# Shaping a minibinder against an HPt domain

The target is an HPt (histidine phosphotransfer) domain-containing protein from Alphaproteobacteria.

Target sequence: MKVRLSLNQRYGVYLENDPMPHHPSPIDHTHLDNFTGGDKALQDEVIDIFIKNAPNYFAALETSSPQDWRTALHRLKGAARSIGAKPLALLAQTAEKAEPKDYEAHRCALRQEIARLKSTIAR

The binder began as a helical protein of 76 residues: PLTRRERIEELLRNMVRDIVEARAAAEGTEEEEEEIEEAADSMRDFAEQFFEYYGAPDSMERFLAAFEEALEEESQ

In silico complex, binder last:
Amino acid sequence: MKVRLSLNQRYGVYLENDPMPHHPSPIDHTHLDNFTGGDKALQDEVIDIFIKNAPNYFAALETSSPQDWRTALHRLKGAARSIGAKPLALLAQTAEKAEPKDYEAHRCALRQEIARLKSTIAR
Amino acid sequence: PLTRRERIEELLRNMVRDIVEARAAAEGTEEEEEEIEEAADSMRDFAEQFFEYYGAPDSMERFLAAFEEALEEESQ
């Protein structure tokens, strides 16, 4: 039975123990192909929606409240997973557990990764 | 040809169908439960992005409520 693997492949579900890639691209194109059934125009649309919403996700990180921080990171993590942005999702997962003294360092890492992701799209 | 919105709505409906079918077929292992819940969370997050982008919060609420009802019908 491959129902479990098919769901993971199709919708980008990542169990906590998934291995990290040796050379992580900002977006997993195999995920996008499975997610969209190989429809390149739909892939572009899904990515475009994420990029246009990204400023809202990052604005929510400008908080000192641990509750608001965790909520914002959980949301960013889910959004990143939905488009196959595995490195960004992993950074968000890690940042979700951070203490307030480390928030700015995590903001910097997340900003660097979203910039890397955007540069790959912009080619 | 379908519009941008209609293509993504079809994708969302396909996600709901596949998650509900996976729940119905699950043998109940911890790994299966985790995979189903993670896929459901991913779908909820994507639906929120979509409906927020198109300014349709009432449609979002109805969509997610129907999903939760269908998912509950397949569990014990």
């Amino acid at each position: 039975m491959k129902v479990r693997l098919s769901l993971n492949q199709r919708y980008g579900v990542y169990l906590e123990n998934d291995p990290m890639p040796h050379h992580p691209s900002p977006i997993d194109h195999t995920h996008l192909d499975n997610f969209t059934g190989g429809d390149k125009a739909l892939q572009d649309e899904v990515i475009d929606i994420f990029i246009k919403n990204a400023p809202n996700y990052f604005a929510a990180l400008e908080t000192s409240s641990p509750q608001d921080w965790r909520t914002a990171l959980h949301r960013l993590k889910g959004a990143a997973r939905s488009i196959g942005a595995k490195p960004l999702a992993l950074l968000a997962q890690t940042a979700e557990k951070a203490e307030p003294k480390d928030y700015e360092a995590h903001r910097c890492a997340l900003r660097q990764e979203i910039a890397r992701l955007k540069s790959t799209i912009a080619r | 040809p379908l519009t941008r919105r209609e293509r993504i709505e079809e994708l969302l409906r396909n996600m709901v169908r596949d998650i509900v079918e996976a729940r119905a077929a699950a043998e109940g292992t911890e790994e299966e439960e985790e995979e189903i819940e993670e896929a459901a969370d991913s779908m909820r997050d994507f639906a929120e992005q979509f409906f927020e982008y198109y300014g349709a919060p009432d449609s979002m609420e109805r969509f997610l409520a129907a999903f939760e009802e269908a998912l509950e019908e397949e569990s014990q």

The site was largely helical. Target Leu7, Tyr11, Phe35, Val46 and Ile49 offered nonpolar surface, with charged residues such as Arg10, Asp39, Arg75 and Arg81 around them. The binder faced it with its first two helices.

All structures and binding outcomes here were computed, and none was measured. At each step, a script mutated the working design, the best binder so far, and the variant was compared with it.

## The first helix and its neighbor

The first step put Arg7Ile and Glu31Thr in place, and predicted binding was weaker than for the starting design. Binder Arg7, on helix 1, had formed a salt bridge with target Asp39, and binder Glu31, on helix 2, another with target Arg4. Neither replacement carries a charge, which may explain the decline, but the variant could not be placed reliably on the target. It was dropped.

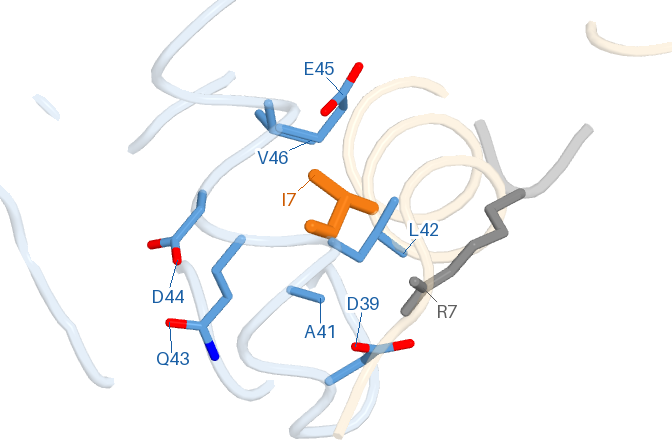
Arg7Ile overlaid on the earlier pose near target Asp39 and Leu42, with the old side chain gray, the new one orange and target residues blue. Throughout, dashed lines are the polar contacts of just the one model drawn; the text counts only contacts that most of the models share.

Asn14Arg with Ser42Asn was likely an improvement, and became the working design. Both original side chains had only grazed the target. On helix 1, Arg14 now hydrogen-bonded to target Tyr11 and the Phe35 backbone. On helix 2, Asn42 nestled against target Tyr11 and Val13, bonding to the Tyr11 backbone and to Arg81. Longer polar side chains seemed to reach partners the shorter ones had missed.

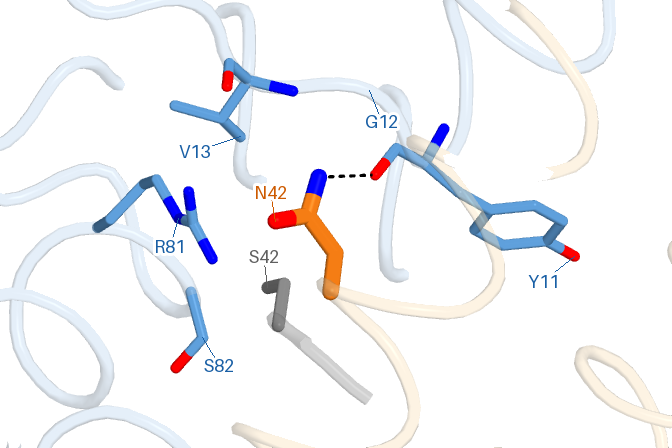
Ser42Asn beside target Tyr11, Val13 and Arg81.

Given Met15Phe and Glu35Leu, the next variant was expected to fall short of the working design. Binder Met15 had rested on target Tyr11 and Phe35, while binder Glu35 lay against target Leu7 and Asn8. A rigid ring may fit poorly where flexible methionine sat, but the modeled arrangement was too uncertain to tell.

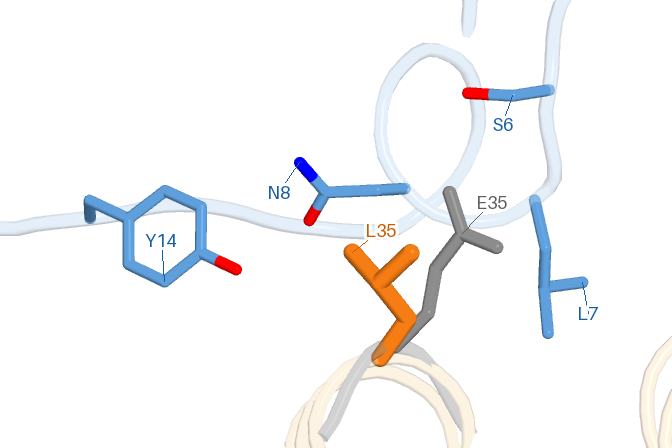
Glu35Leu overlaid on the earlier pose near target Leu7 and Asn8.

## Helix 2 and the polar contacts

Under Asp45Ser and Gln49Asp, the interface was predicted to become much stronger, and both were kept. Binder Asp45 had paired with target Arg81. The smaller Ser45 tucked against target Gly78 and Ala79 and hydrogen-bonded to the Arg75 backbone. Binder position 49 traded bonds to target Ala79 and Ser82 for a hydrogen bond to Tyr57 and a salt bridge with Arg75. Glycine and alanine leave a helix's backbone exposed, which plausibly suits a small polar partner.

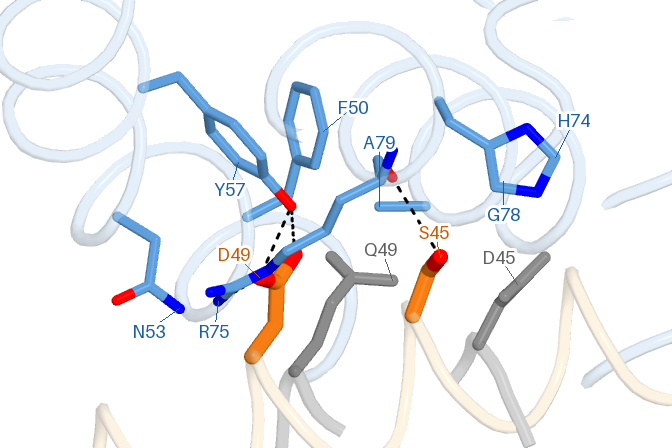
Asp45Ser and Gln49Asp near target Tyr57, Arg75, Gly78 and Ala79.

The Asp18Thr, Glu34Lys and Asp49Asn mutant was expected to bind far less avidly, and was discarded. Binder Thr18 preserved the contacts with target Tyr11, while binder Lys34 found no stable partner. Binder Asn49 still bonded to target Tyr57 but lost the salt bridge with Arg75. That missing charge was a reasonable suspect, though it was not tested alone.

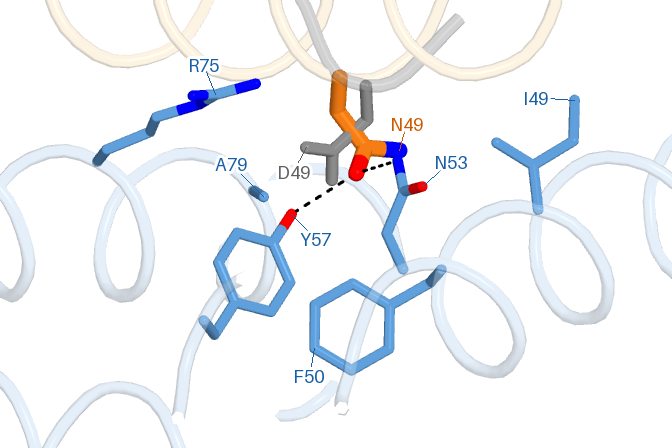
Asp49Asn near target Asn53, Tyr57 and Arg75.

For this binder, Arg14Glu with Glu52Asn helped predicted binding, and the pair was carried forward. Binder Arg14 had sat close to target Arg10, positive beside positive. Glu14 gave up the arginine's hydrogen bonds but turned that repulsion into a salt bridge. Binder Asn52 surrendered a bridge to target Arg75 and made only glancing contact, so the charge reversal seemed the likelier source of the gain.

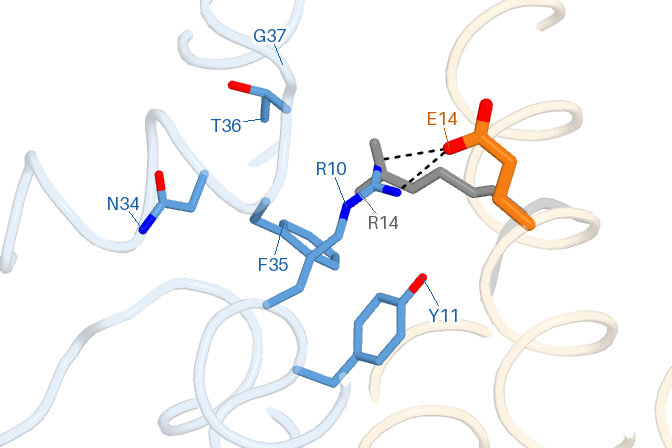
Arg14Glu beside target Arg10, Tyr11 and Phe35.

With Glu35Lys and Asn42Gln in place, predicted binding was about the same, and the working design stayed. Binder Lys35 kept contact with target Val13 but left Arg4 and Leu7. Binder Gln42 retained the bond to the target Tyr11 backbone, lost those to Gly12 and Ser82, and leaned on Arg81 and Ser82. Either amide seemed acceptable here.

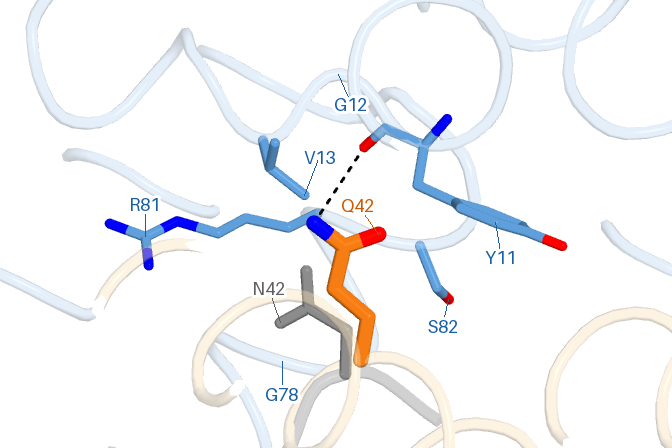
Asn42Gln among target Tyr11, Gly12, Arg81 and Ser82.

Glu38Ile with Ser45Thr was likely a major setback. Binder Ile38 still touched target Val13 but could not reproduce glutamate's salt bridge with Arg81. Binder Thr45 occupied the serine's spot without its bond to the target Arg75 backbone, perhaps because the added methyl group misaligned the hydroxyl. Either loss could have mattered, and neither mutation was kept.

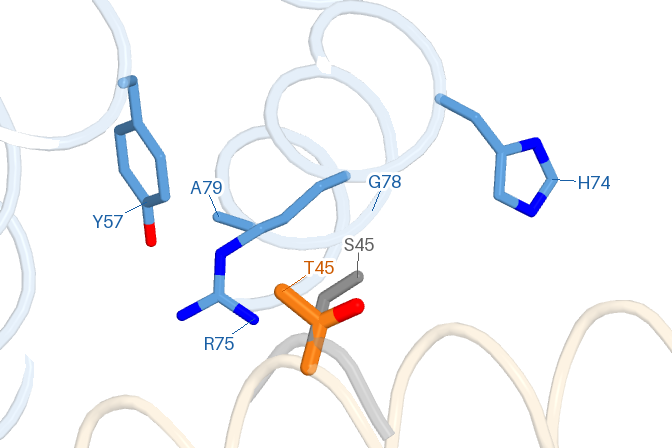
Ser45Thr against target Arg75, Gly78 and Ala79.

Given Ala39Asp and Glu48Asp, the variant was expected to fall far short of the working design. Binder Asp48 maintained the salt bridge with target Arg75, but binder position 39 lost its hold on target Leu7. A carboxylate is a poor neighbor for leucine. Helix 1 also lost contacts with target Arg10 and Tyr11, suggesting a wider disturbance.

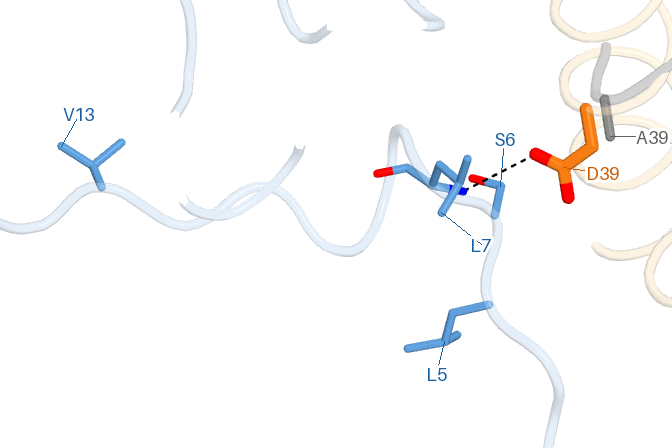
Ala39Asp near target Leu7 and Val13.

Under Arg7Lys and Ala39Ser, the modeled interface became neither stronger nor weaker, so the pair was not adopted. Binder Lys7 preserved the salt bridge with target Asp39, though not the contact with Leu42. Binder Ser39 sat against target Leu7 as alanine had. That position apparently tolerated a small, uncharged side chain.

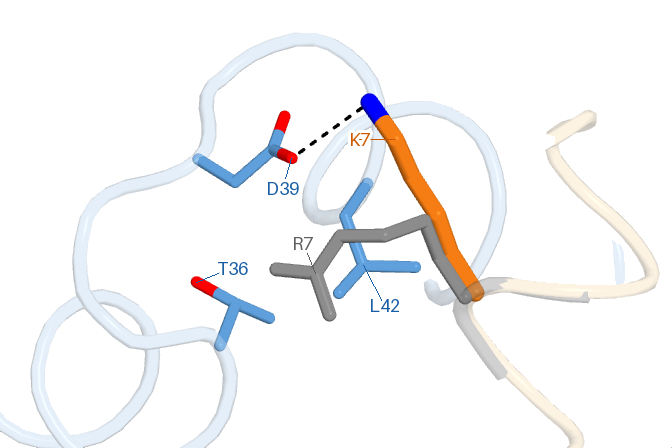
Arg7Lys near target Asp39 and Leu42.

The Ile8Gln, Glu38Tyr and Asn42Gly mutant was predicted to bind much less avidly, and was rejected. Binder Ile8 had covered target Leu42, binder Glu38 had paired with target Arg81, and binder Asn42 had bonded to the target's backbone. Glycine has no side chain for such bonds and tends to destabilize helices. No dependable complex emerged, leaving the cause unresolved.

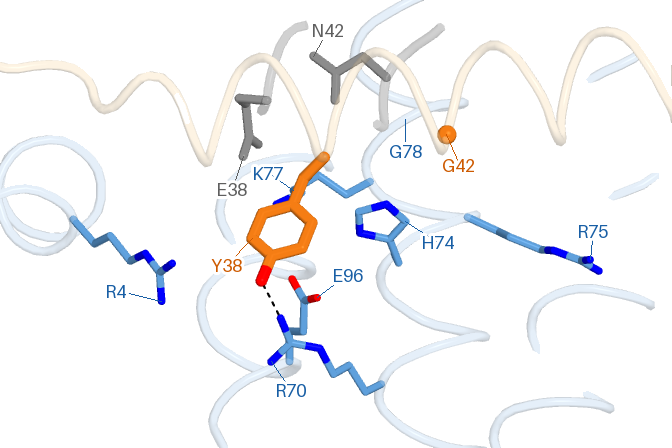
Asn42Gly and Glu38Tyr with target His74, Arg75, Lys77 and Gly78.

## Nonpolar surfaces and their edges

Asp49Trp with Tyr53Arg greatly hindered predicted binding. Binder Trp49 spread across target Ile49, Phe50 and Ala79 and still bonded to Tyr57, but carried no charge. Binder Tyr53 had lain against target Ile49 and Lys52, and arginine brought a positive charge beside that lysine. Repulsion or the lost aspartate may have outweighed the added packing, and both mutations were dropped.

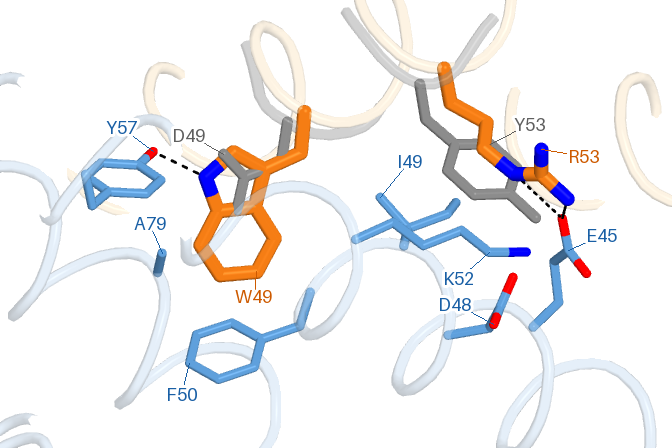
Asp49Trp and Tyr53Arg near target Ile49, Phe50, Lys52 and Tyr57.

With Leu12Met and Glu35Leu in place, predicted binding roughly matched the working design, which was retained. Binder position 12 made no lasting contact either way. Binder Leu35 exchanged target Leu7 for Val3 and Leu15. Its tolerance here cast suspicion on Met15Phe in the earlier pairing, although the binder had changed since then.

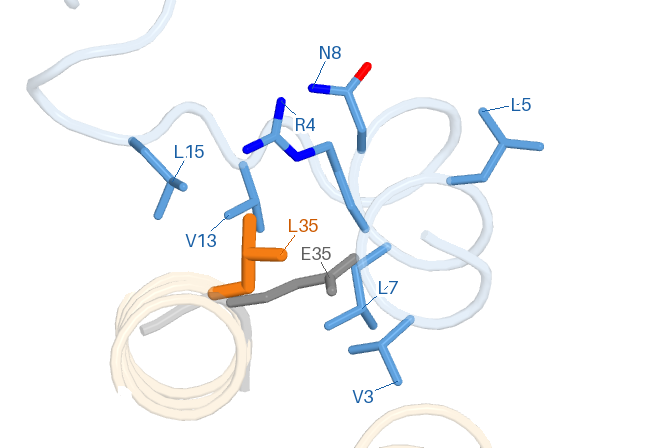
Glu35Leu among target Val3, Arg4, Val13 and Leu15.

Asp18Glu with Phe46Trp was likely a setback, and was not kept. Binder Glu18 added a salt bridge with target Arg10. Binder Trp46 held phenylalanine's contacts with target Phe35 and Val46 while reaching Ile49, Ser82 and Ile83. These gains did not explain the outcome, but binder Leu11 lost contact with target Phe35, hinting that the larger ring crowded its neighbors.

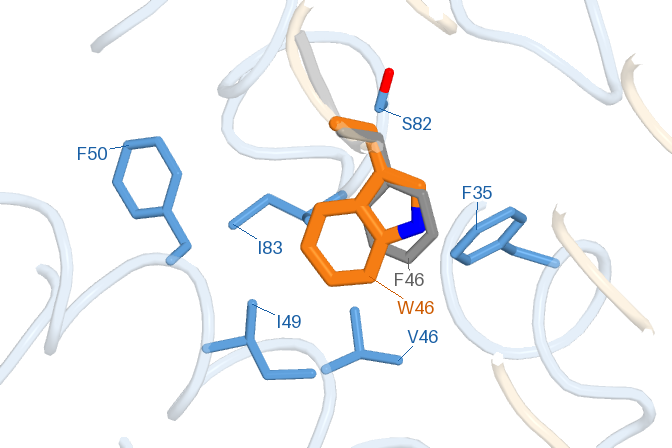
Phe46Trp against target Phe35, Val46, Ile49 and Ile83.

## The end of helix 1

Given Arg4Asn, Arg7Lys and Ser59Ala, the variant was expected to surpass the working design, and it took over. Binder Arg4 had merely rested on target Glu45, whereas Asn4 hydrogen-bonded to it and touched Leu42. Binder Lys7 kept the bridge to target Asp39. Binder Ala59 had no steady contact but may have stabilized helix 3. Elsewhere, binder Tyr53 gained a bond to target Asp48. No mutation could be credited individually.

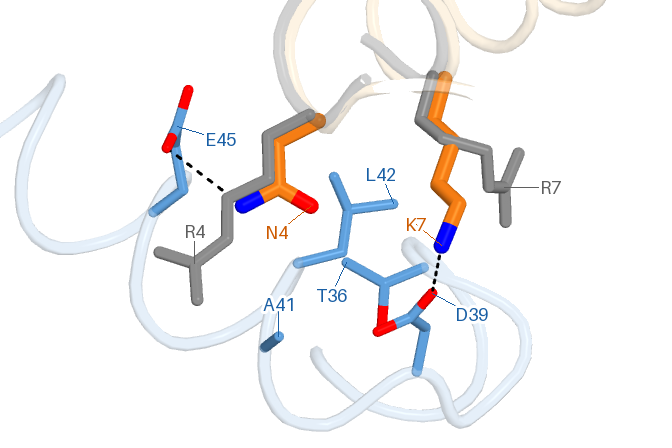
Arg4Asn and Arg7Lys near target Asp39, Leu42 and Glu45.

Under Arg5Gln and Glu21Lys, the predicted interface was essentially unchanged in strength, and the working design stood. Binder position 5 only brushed target Glu45 before and after, and position 21 had no consistent partner. Charge seemed to matter little at these peripheral spots.

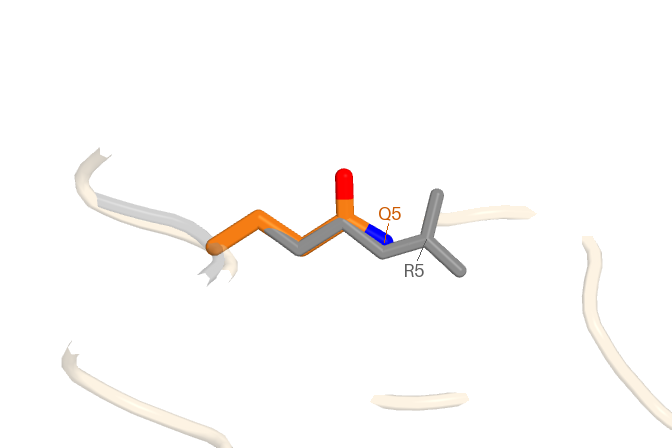
Arg5Gln, with no target residue near enough to be drawn.

## Around target Tyr11, Phe35 and Tyr57

The Met15Ile and Phe46Thr mutant was expected to bind far less avidly, and was set aside. Binder Ile15 still met target Tyr11 and Phe35. Binder Phe46 had filled the space among target Phe35, Val46, Ser82 and Ile83, but threonine made only faint contact. Emptying that largely nonpolar pocket was the most plausible cause.

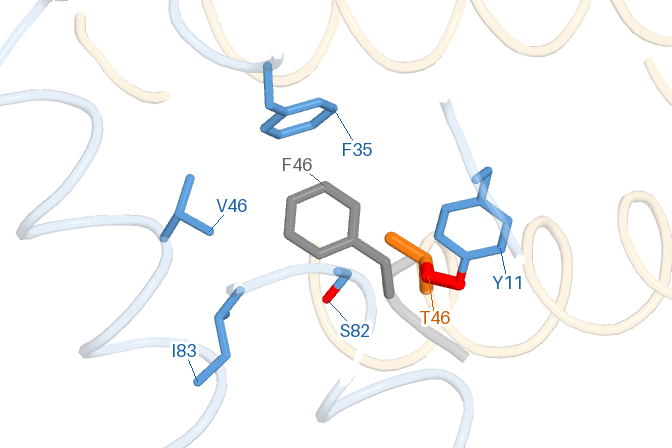
Phe46Thr near target Phe35, Val46, Ser82 and Ile83.

For this binder, Met15His, Glu27Arg and Glu31Ser severely hindered predicted binding. Binder Glu27 had occupied a loop without a steady partner, and binder Glu31 had touched target Leu15. Histidine put a polar ring where methionine had met target Tyr11 and Phe35. That may have been a poor fit, but the pose was unreliable. The variant was dropped.

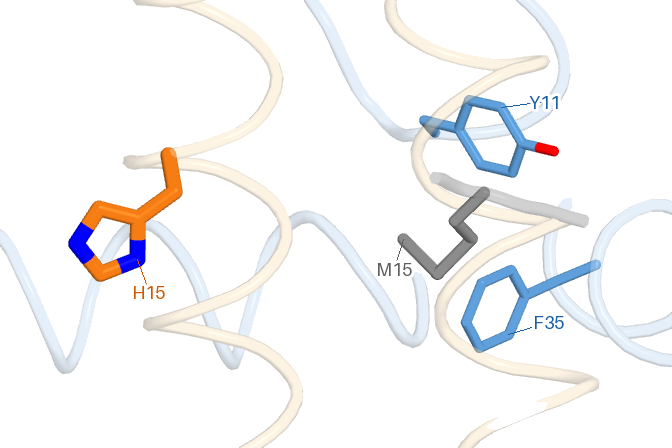
Met15His overlaid on the earlier pose beside target Tyr11 and Phe35.

With Ile19Met, Glu27Leu and Asp49Met in place, predicted binding was weaker, and the variant was passed over. Binder position 19 still only skimmed target Leu7, and position 27 remained unengaged. Binder Met49 gained packing against target Phe50 and Ala79 but lost the hydrogen bond to Tyr57. Asparagine and tryptophan had kept that bond in variants that also fared poorly, so aspartate's charge may have mattered too.

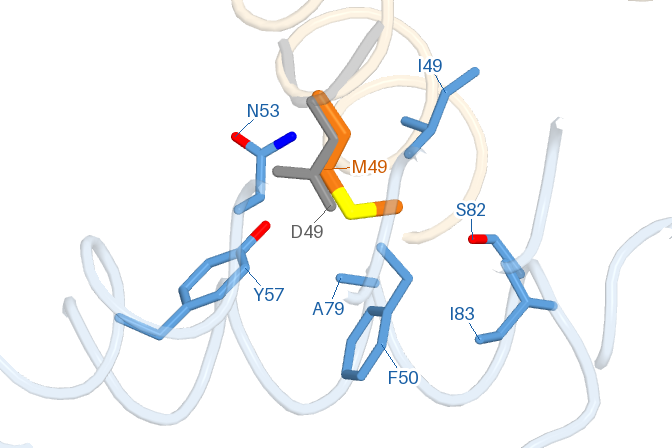
Asp49Met near target Phe50, Asn53, Tyr57 and Ala79.

## What the target favors

The best design overall carried Arg4Asn, Arg7Lys, Asn14Glu, Ser42Asn, Asp45Ser, Gln49Asp, Glu52Asn and Ser59Ala. Its interface was modeled with confidence, and it was predicted to bind far better than the starting design.

Final sequence: PLTNREKIEELLREMVRDIVEARAAAEGTEEEEEEIEEAADNMRSFAEDFFNYYGAPDAMERFLAAFEEALEEESQ

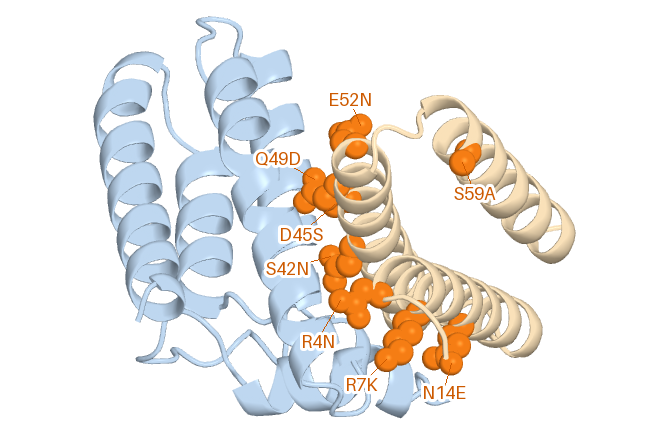
The final complex, with the target pale blue, the binder pale orange and side chains that differ from the start as orange spheres.

Because mutations came in groups, the preferences at single positions remain inferences. The predictions favor a nonpolar center, with binder Leu11, Met15 and Phe46 around target Phe35, binder Ile8 on target Leu42, and binder Tyr53 over target Ile49. They also favor matching charges: lysine or arginine at binder position 7 for target Asp39, and glutamates at 14 and 38 for target Arg10 and Arg81.

Compact polar side chains complete the preferred pattern: binder Asn4 for target Glu45, an amide at 42 and serine at 45 for the target's backbone, and aspartate at 49 beside target Tyr57. Binder position 39 appears to need something small and uncharged against target Leu7.

The predictions argue against rings at binder position 15, much larger or smaller residues at 46, a branched one at 45, neutral replacements for Asp49, and positive charges beside target Arg10 or Lys52.